# A nanobody against a bacterial DUF59 domain

A proline in one loop of the target, a bacterial DUF59 domain-containing protein, lay against the framework of the starting nanobody, between framework aromatics and the base of CDR3. The rest of the site comprised a tryptophan-bearing loop, the last helix and the C-terminal tail. All structures and effects described here came from computation, not from experiment.

Target sequence: MDASREESPSPPPPDSALAAAPNPGAAPAPAGGPTAPTEQQVWEVLRTCYDPEIPVNIVDLGLVYDIDLRGSTVNLKMTLTAPGCHLGGQIAGDVQTKILSLDGIEEANVELVWDPPWHPSMISAAGKKILGLE

Starting nanobody: QVQLQESGGGLVQAGGSLRLSCAASGSTFIFDGTGWYRQAPGKQRELLASITSDGSANYADSVKDRFTISRDNAKNTVYLQINSLKPEDTAVYYCNSASLDSFGRLQSYWGQGTQVTVSS

Computed backbone of the complex, before any changes:
């Protein structure tokens, strides 16, 4: 057992003063340089990835099952509308390339999964409207 | 073999109108959904309107006041009425039809496109 066991630092208090505080002139956003990637940025990149035959992005098709962002690594689980599609490797590779284009991402692991099987009920309301299904 | 064929394009003066048609051949079933798209040179394909098999329509904000999608199930044809045309509407117009089957498969079919050219 390491004798250098670190004590838990006190968390900073929550910022409870936002409702009452005056607006100081301090710049709120950092300028320039790489910033830590966010899950929202990963979702937005995924919305630029499309099925080669169906004119809907993979998020609105319901193909993205899980995103696990840990530091500079994205672990993505996704599926396809038809199991055994020979384009699966190409789609996964395009997704990986686009995720790697995000600042602060050094590794992207895209896993094709088949459980649960994809079903048309997984298409978002936006995707259904695009296809004329609702 | 299902094939979609667009028709009704052509050259038209600004302010004019056209009715585009999307007809299916080699099919006896009605698609679950149909959308109209366009693609101008150097631009990405954009959705204009979509319609359900029972006639409910959705429109892109950019065209909702000028374009009308409709269908005639007796003719198995979907129409796009495009009014008040502007030079910016010059593009190839495509239809896409979608079919859901009982095995959970989504099939999507594209037409070959019809050219619309709007002269100023």
């Amino acid at each position: 057992m390491d004798a250098s066991r670190e004590e838990s630092p006190s968390p900073p208090p929550p910022d409870s003063a936002l409702a009452a505080a005056p607006n100081p002139g301090a710049a709120p956003a950092p300028a320039g340089g790489p910033t830590a990637p966010t899950e929202q940025q990963v979702w937005e990149v995924l919305r630029t990835c499309y099925d080669p035959e169906i004119p809907v992005n993979i998020v609105d098709l319901g193909l993205v099952y899980d995103i696990d962002l840990r530091g500079s690594t994205v672990n993505l689980k996704m599926t396809l509308t038809a199991p055994g599609c020979h384009l699966g490797g190409q789609i996964a590779g395009d997704v990986q390339t686009k995720i790697l284009s995000l600042d602060g991402i050094e590794e992207a692991n895209v896993e094709l999964v088949w459980d649960p099987p994809w079903h048309p009920s997984m298409i978002s309301a936006a995707g259904k409207k695009i296809l004329g299904l609702e | 073999q299902v094939q979609l064929q667009e028709s009704g394009g052509g050259l038209v003066q600004a302010g004019g109108s056209l009715r585009l048609s999307c007809a299916a051949s080699g099919s006896t079933f009605i698609f679950d959904g149909t959308g109209w798209y366009r693609q101008a040179p150097g631009k990405q394909r954009e959705l204009l309107a979509s319609i359900t098999s029972d006639g409910s329509a959705n429109y892109a904000d950019s065209v909702k006041d000028r374009f009308t999608i409709s269908r005639d199930n007796a003719k198995n044809t979907v129409y796009l009425q495009i009014n008040s045309l502007k030079p910016e509407d010059t593009a190839v117009y495509y239809c896409n039809s979608a079919s859901l089957d009982s095995f959970g498969r989504l099939q999507s079919y594209w037409g070959q496109g019809t050219q619309v050219t709007v002269s100023s």

Residues are numbered sequentially along each chain, not by an antibody scheme. Every edit was to the binder, and each mutant was made from the best design so far and compared with it.

## CDR3 at the target's His119 loop

Gly104Asp changed a CDR3 glycine that only grazed target Trp118 and Pro120. This variant was predicted to be a stronger binder than the starting design. The aspartate hydrogen-bonded to target His119 and packed against it and Pro120. A short carboxylate suits a histidine partner, which probably explained the gain. The edit was carried forward.

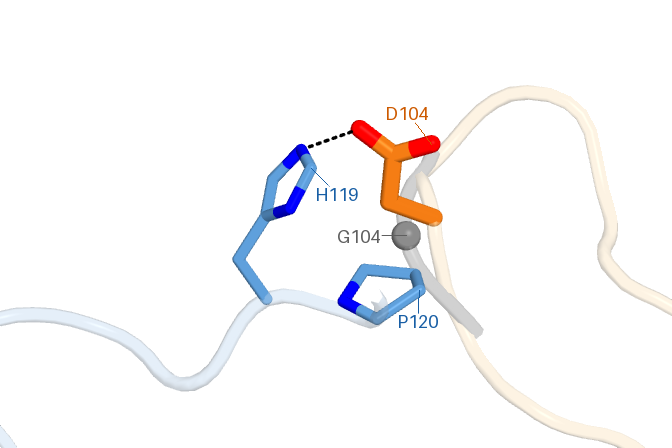
Gly104Asp beside target His119 and Pro120, with the old side chain in gray, the new one in orange and target residues in blue. Only one of the repeated predictions is pictured each time, with dashes for its possible hydrogen bonds; the description keeps to bonds found in a majority of the models.

## CDR1 and CDR2 at the target's tail

Thr52Ser removed a methyl group from a CDR2 residue that packed against target Gly132 and Glu134. Predicted affinity went down. Serine only brushed those residues, and binder Asn58 lost its hydrogen bond to the Glu134 backbone. The methyl probably helped seat the tail, so threonine stayed.

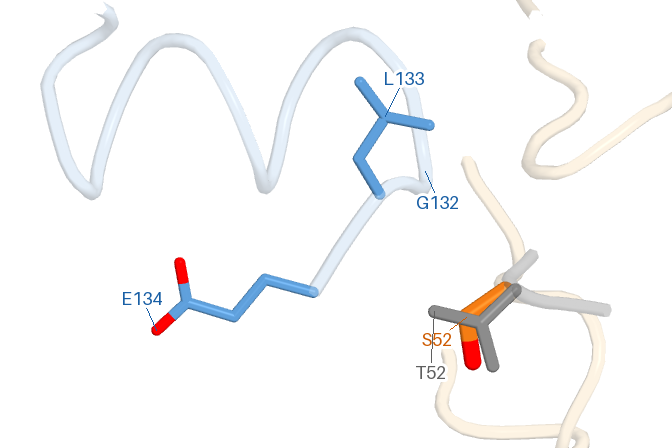
Thr52Ser with target Gly132, Leu133 and Glu134.

Asp32Gly stripped the side chain from a CDR1 residue in light contact with target Gly132 and Leu133. Modelled affinity was greatly diminished versus the best design so far. The pose shifted: binder Leu47 moved from target Ile130 to Tyr50 and Pro55, and binder Ser50 lost its hydrogen bond to the target Lys129 backbone. The aspartate's faint contacts did not explain so large a loss, though glycine may have loosened CDR1.

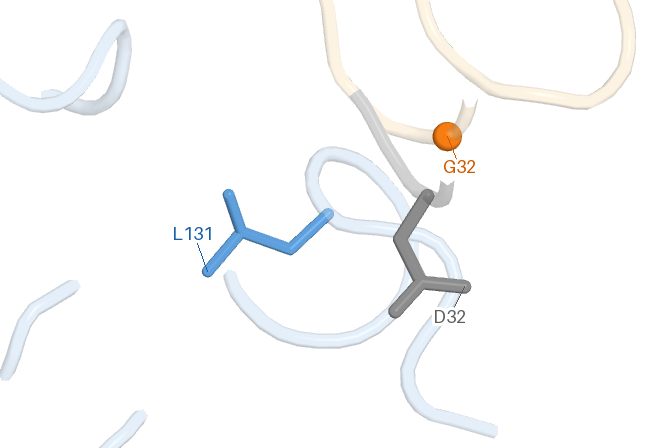
Asp32Gly near target Leu131, with the old binder laid onto the new pose.

Thr34Ser + Asp54Gly paired a CDR1 residue that grazed target Leu131 and Gly132 with a CDR2 residue that had no lasting target contact. This mutant was predicted to bind more strongly than the best design so far. Ser34 kept the same light touch, Gly54 made no steady contact, and binder Ala98 stopped packing against target Leu131. The contacts did not explain the gain, and neither edit could be credited alone. Both were carried forward alongside Asp104.

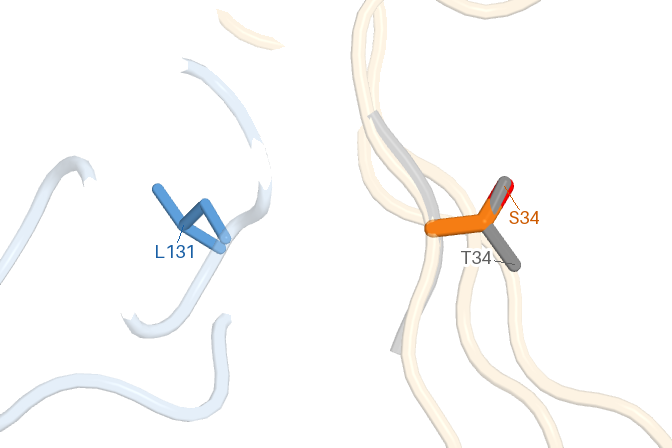
Thr34Ser beside target Leu131.

## The CDR3 and CDR2 flanks

Leu106Gly + Ser108Thr altered CDR3, where Leu106 packed against target Ile54 and Trp118, and Ser108 lay against Ile54 while hydrogen-bonding to the target Glu53 backbone. Predicted affinity fell sharply. The binder adopted a different pose, with Gly106 grazing target Trp43 and Val59 and Thr108 making no steady contact. Removing the leucine's hydrophobic surface was a plausible cause, but so was adding a branch at 108.

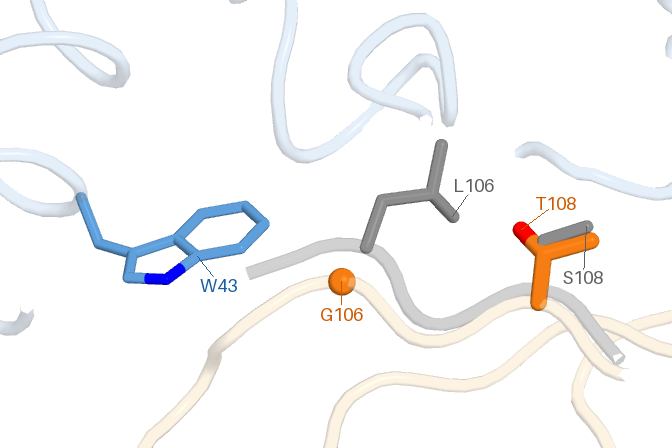
Leu106Gly + Ser108Thr with target Trp43, the old binder laid onto the new pose.

Gly33Ala + Ile51Gln changed a CDR1 glycine that brushed target Leu131, Gly132 and Leu133, and a CDR2 isoleucine that brushed Gly132. Computed affinity was diminished versus the best design so far. In a different pose, Ala33 made a backbone-to-backbone hydrogen bond with target Ile130, and Gln51 had no steady partner. The new methyl may have crowded the tail, or glutamine may have disturbed the binder's own packing.

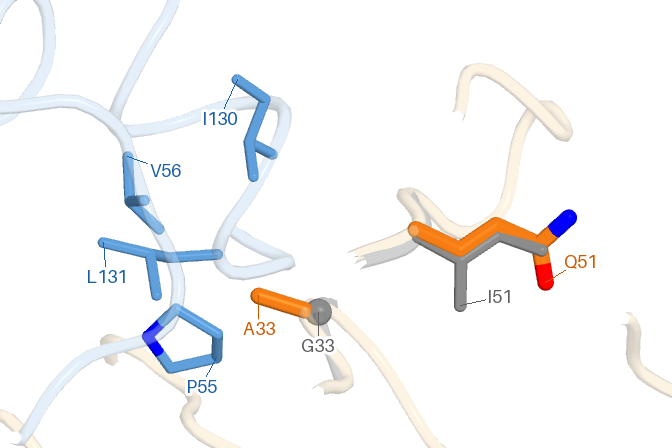
Gly33Ala + Ile51Gln near target Pro55, Val56, Ile130 and Leu131, with the old binder laid onto the new pose.

Asn58Leu + Leu106Phe edited both flanks. Asn58 in CDR2 packed against target Lys129 and hydrogen-bonded to the Glu134 backbone, while Leu106 rested on target Ile54 and Trp118. The variant was predicted to be a much weaker binder than the best design so far. Leu58 kept only the Lys129 contact, and Phe106 reached Ile54, Pro120 and Leu131 but no longer packed on Trp118. As the pose shifted, binder Asp104 came off Pro120 and Ser108 came off Ile54. The larger ring may have pushed CDR3 out of place, although its effect was not isolated.

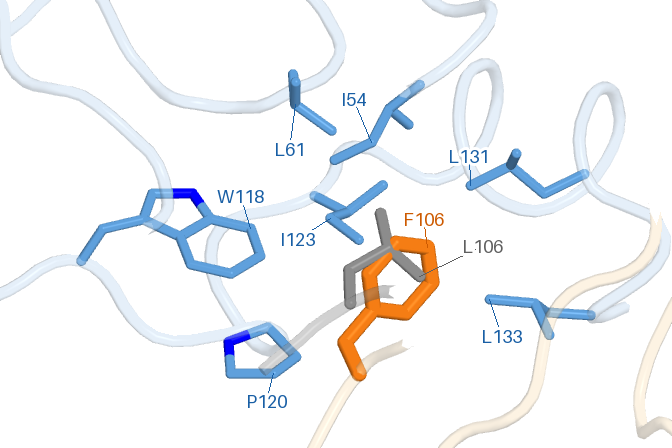
Leu106Phe among target Ile54, Trp118, Pro120, Leu131 and their neighbours.

Asn58Tyr + Asp104Gly replaced the same asparagine and restored glycine where Asp104 had engaged target His119 and Pro120. Predicted affinity dropped steeply. The pose moved, leaving Tyr58 grazing target Lys98 and Gly104 in a backbone hydrogen bond with target Leu112. Giving up the His119 bond probably cost something, as the first mutant suggested, and the bulky tyrosine may have added to the loss.

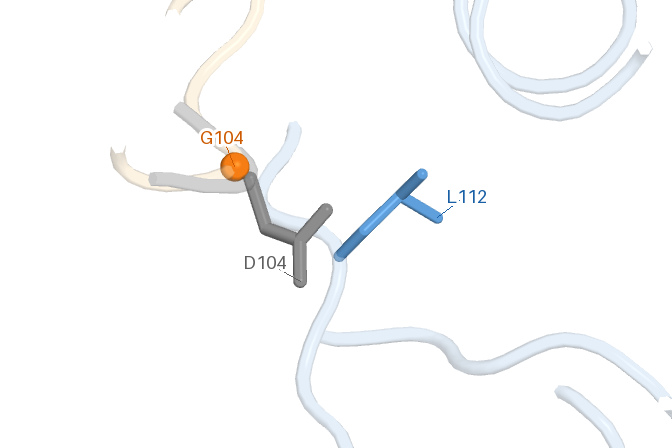
Asp104Gly near target Leu112, with the old binder laid onto the new pose.

## Between the target's last helix and its Pro55 loop

Gly33Pro put a rigid ring in place of the glycine that skimmed target Leu131 through Leu133. Modelled affinity was greatly diminished versus the best design so far. Pro33 packed against target Pro55, Ile130 and Leu131, but in a shifted pose. Binder Leu47 left Ile130, Ser50 lost its bond to Lys129, and Thr52 left Glu134. The new hydrophobic contacts apparently could not make up for displacing the helix and tail.

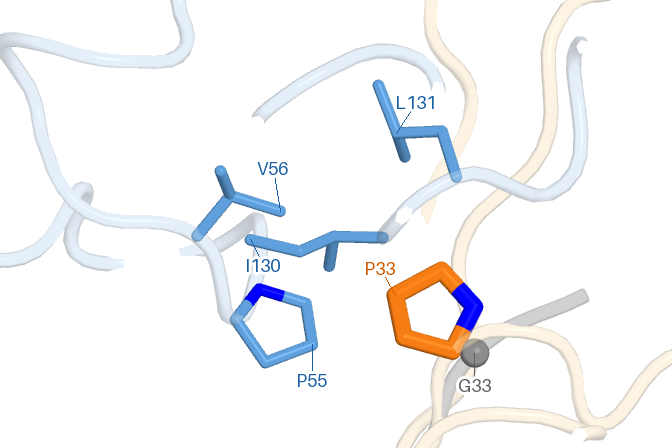
Gly33Pro with target Pro55, Val56, Ile130 and Leu131, the old binder laid onto the new pose.

Ser50Leu replaced the CDR2 serine that hydrogen-bonded to the backbone of target Lys129. The variant was predicted to be a far weaker binder than the best design so far. No reliable pose emerged, so its contacts could not be read. Leucine has no hydroxyl to offer the backbone and was probably also too large for this spot.

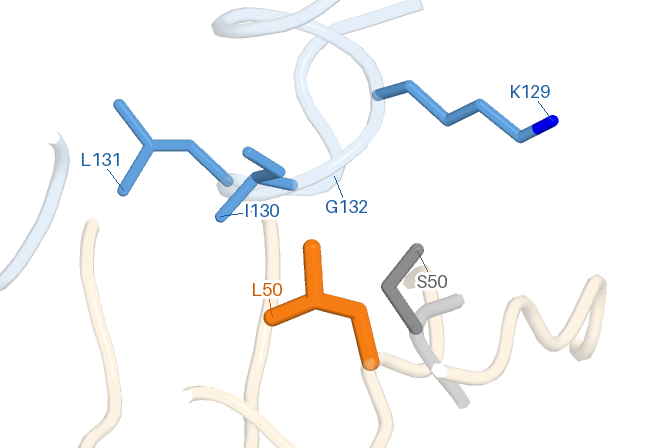
Ser50Leu beside target Lys129, Ile130, Leu131 and Gly132.

Leu100Asp + Ser108Lys put charges into CDR3, where Leu100 packed against target Pro120 and Ser108 met target Glu53 and Ile54. Predicted affinity went far down. Again the model settled on no dependable pose. A carboxylate against a proline ring and a long lysine in a serine's place were both plausible liabilities, and this mutant could not separate them.

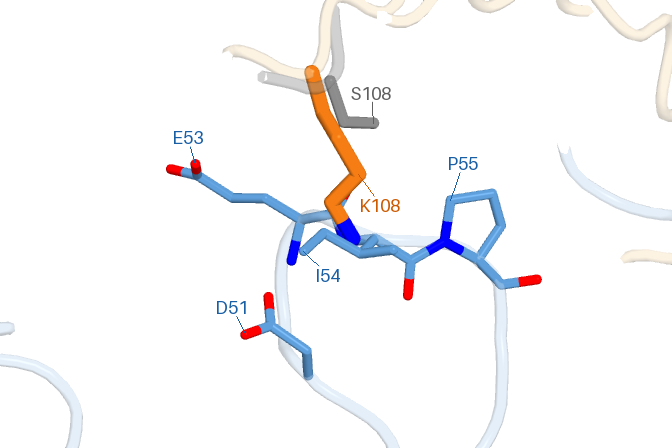
Ser108Lys near target Asp51, Glu53, Ile54 and Pro55, with the variant laid onto the earlier design's pose.

Gly33Leu tried a flexible hydrophobic side chain at the glycine beside target Leu131 through Leu133. Computed affinity was diminished versus the best design so far, though less than with proline. Leu33 likewise packed against target Pro55, Ile130 and Leu131 in a shifted pose. Binder Tyr37 lost Pro55, Leu47 lost Ile130, and Ser50 lost its bond to Lys129. The original pose seemed to leave no room for a side chain at 33.

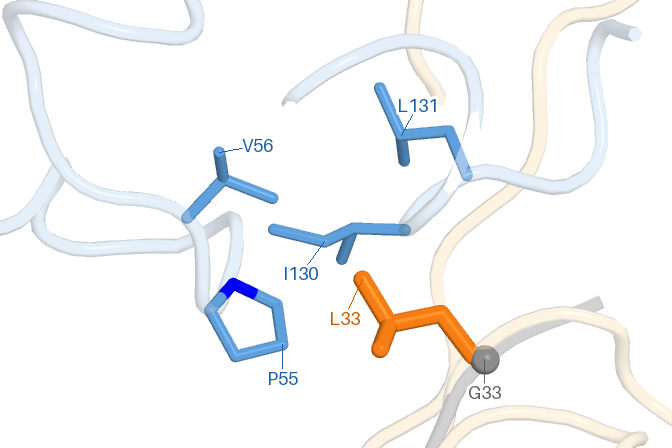
Gly33Leu with target Pro55, Val56, Ile130 and Leu131, the old binder laid onto the new pose.

Asp32Met + Ser108Ile replaced the aspartate near target Gly132 and Leu133 and the serine bonded to the target Glu53 backbone. This variant was predicted to bind much more weakly than the best design so far. Met32 only brushed target Leu131, and Ile108 kept the Ile54 contact without the hydrogen bond. In the shifted pose, binder Leu100 gained target Leu133, but Asn58 lost its bond to Glu134 and Asn96 left Pro55. The missing hydroxyl may have mattered, but Asp32 had already proved sensitive on its own.

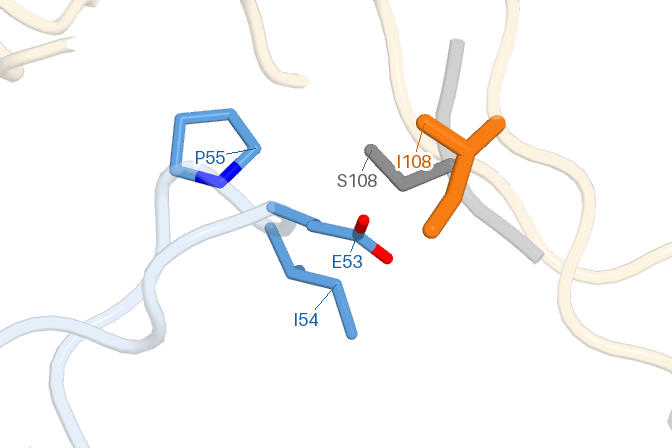
Ser108Ile beside target Glu53, Ile54 and Pro55.

Asn58Met changed only the asparagine that touched target Lys129 and bonded to the Glu134 backbone. Predicted affinity was essentially flat. Methionine still packed against Lys129, while the hydrogen bond disappeared and the pose shifted. That bond therefore seemed dispensable, at least with a flexible side chain in its place. Asparagine was kept.

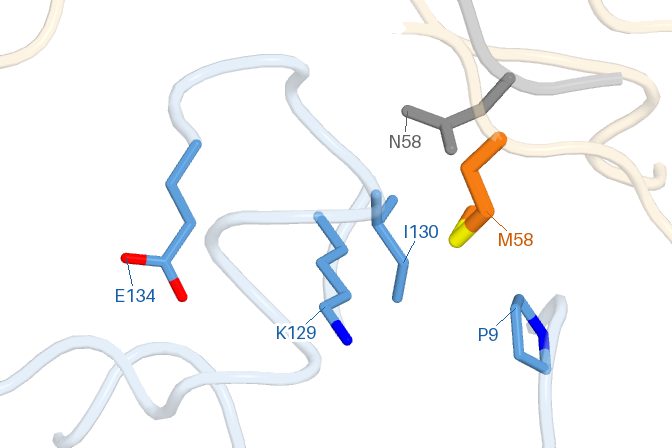
Asn58Met with target Pro9, Lys129, Ile130 and Glu134.

Gly33Phe + Ser50Arg placed large side chains at the glycine beside target Leu131 and the serine bonded to target Lys129. Modelled affinity was greatly diminished versus the best design so far. No trustworthy pose was found. Both positions had already responded poorly to added bulk, so crowding at either could have been responsible.

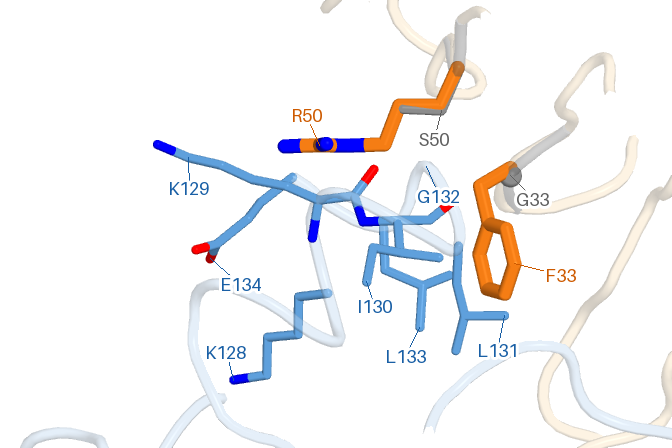
Gly33Phe + Ser50Arg against target Lys128 through Glu134, with the variant laid onto the earlier design's pose.

Ser50Gly removed the side chain from the residue bonded to the target Lys129 backbone. The variant was predicted to be a far weaker binder than the best design so far. Gly50 made no steady contact, and binder Asn58 lost its bond to Glu134. New packing of binder Asp32 on target Leu133 and of Leu106 on Leu131 did not compensate. Since smaller and larger replacements both fared badly, the serine hydroxyl itself probably mattered.

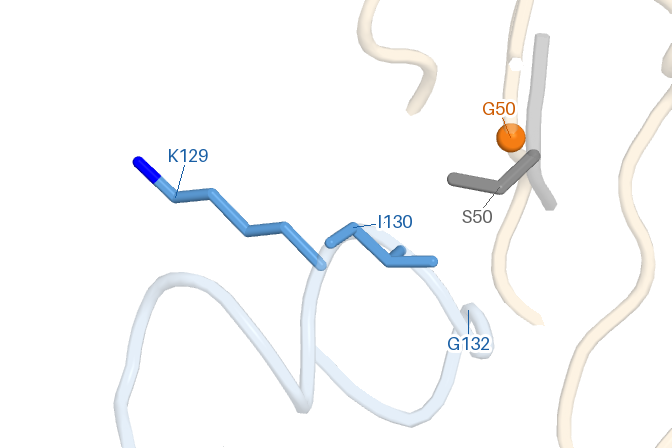
Ser50Gly beside target Lys129, Ile130 and Gly132.

Asp104Glu + Ser108Lys lengthened the acid that engaged target His119 and Pro120 and replaced the serine at target Glu53 and Ile54. Predicted affinity fell sharply. In a different pose, Glu104 formed a salt bridge with target Lys128 and packed against Leu133, while Lys108 paired with Glu53 and lay against Ile54. These charge pairs came at the expense of the original hydrogen bonds. The longer side chains probably did not fit the earlier arrangement, though neither was tested alone.

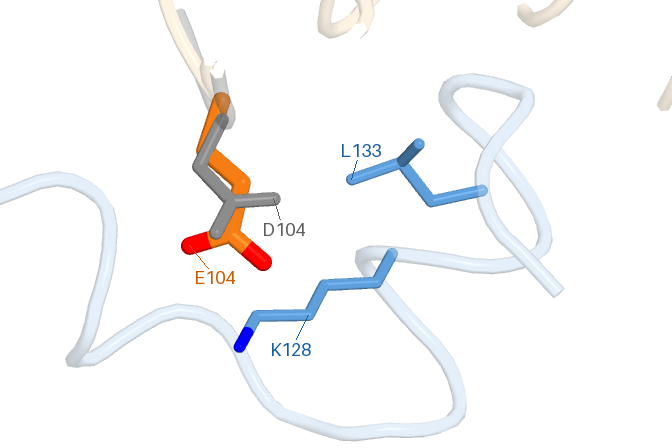
Asp104Glu with target Lys128 and Leu133, the old binder laid onto the new pose.

## What this target wants from a binder

The best design overall was Thr34Ser + Asp54Gly + Gly104Asp. It was predicted to bind far more strongly than the starting nanobody, and its interface was modelled with confidence.

Final nanobody: QVQLQESGGGLVQAGGSLRLSCAASGSTFIFDGSGWYRQAPGKQRELLASITSGGSANYADSVKDRFTISRDNAKNTVYLQINSLKPEDTAVYYCNSASLDSFDRLQSYWGQGTQVTVSS

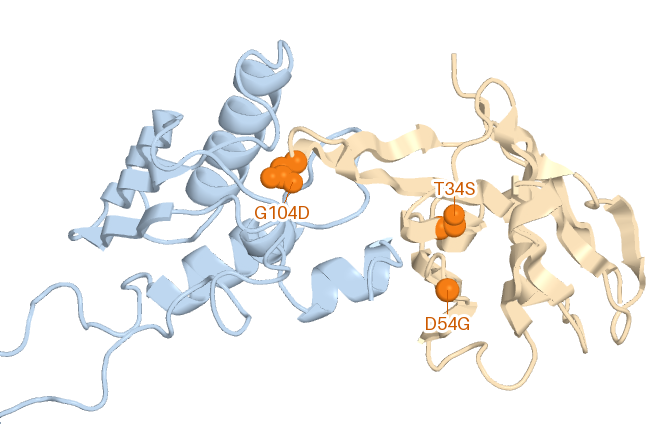
The whole final complex, with the target in pale blue, the binder in pale orange and the side chains that differ from the start as orange spheres.

The predictions favored hydrophobic packing combined with short polar side chains. Binder Tyr37, Asn96 and Trp110 surrounded target Pro55, Trp110 also bonded to the Glu53 backbone, and Leu47 covered Ile130, although none of these was edited. In CDR3, Leu100 rested on target Pro120, Leu106 on Ile54 and Trp118, and Ser108 bonded to the Glu53 backbone. Every mutant that changed these three was predicted to bind worse, but always with a second edit present.

The clearest preferences were for aspartate at binder 104 facing target His119, serine at 50 for the Lys129 backbone, threonine at 52 against the tail, and glycine at 33. Asp32 was also worth keeping despite its slight contacts. Position 58 accepted methionine as well as asparagine, and Ser34 and Gly54 were supported only as a pair.

The predictions argued against bulk at 33 and 50, against trimming 32, 50 or 52, and, less directly, against long or branched side chains at 108. New hydrophobic contacts and salt bridges did not pay off when they displaced the binder from the target's Pro55 loop, His119 loop or last helix.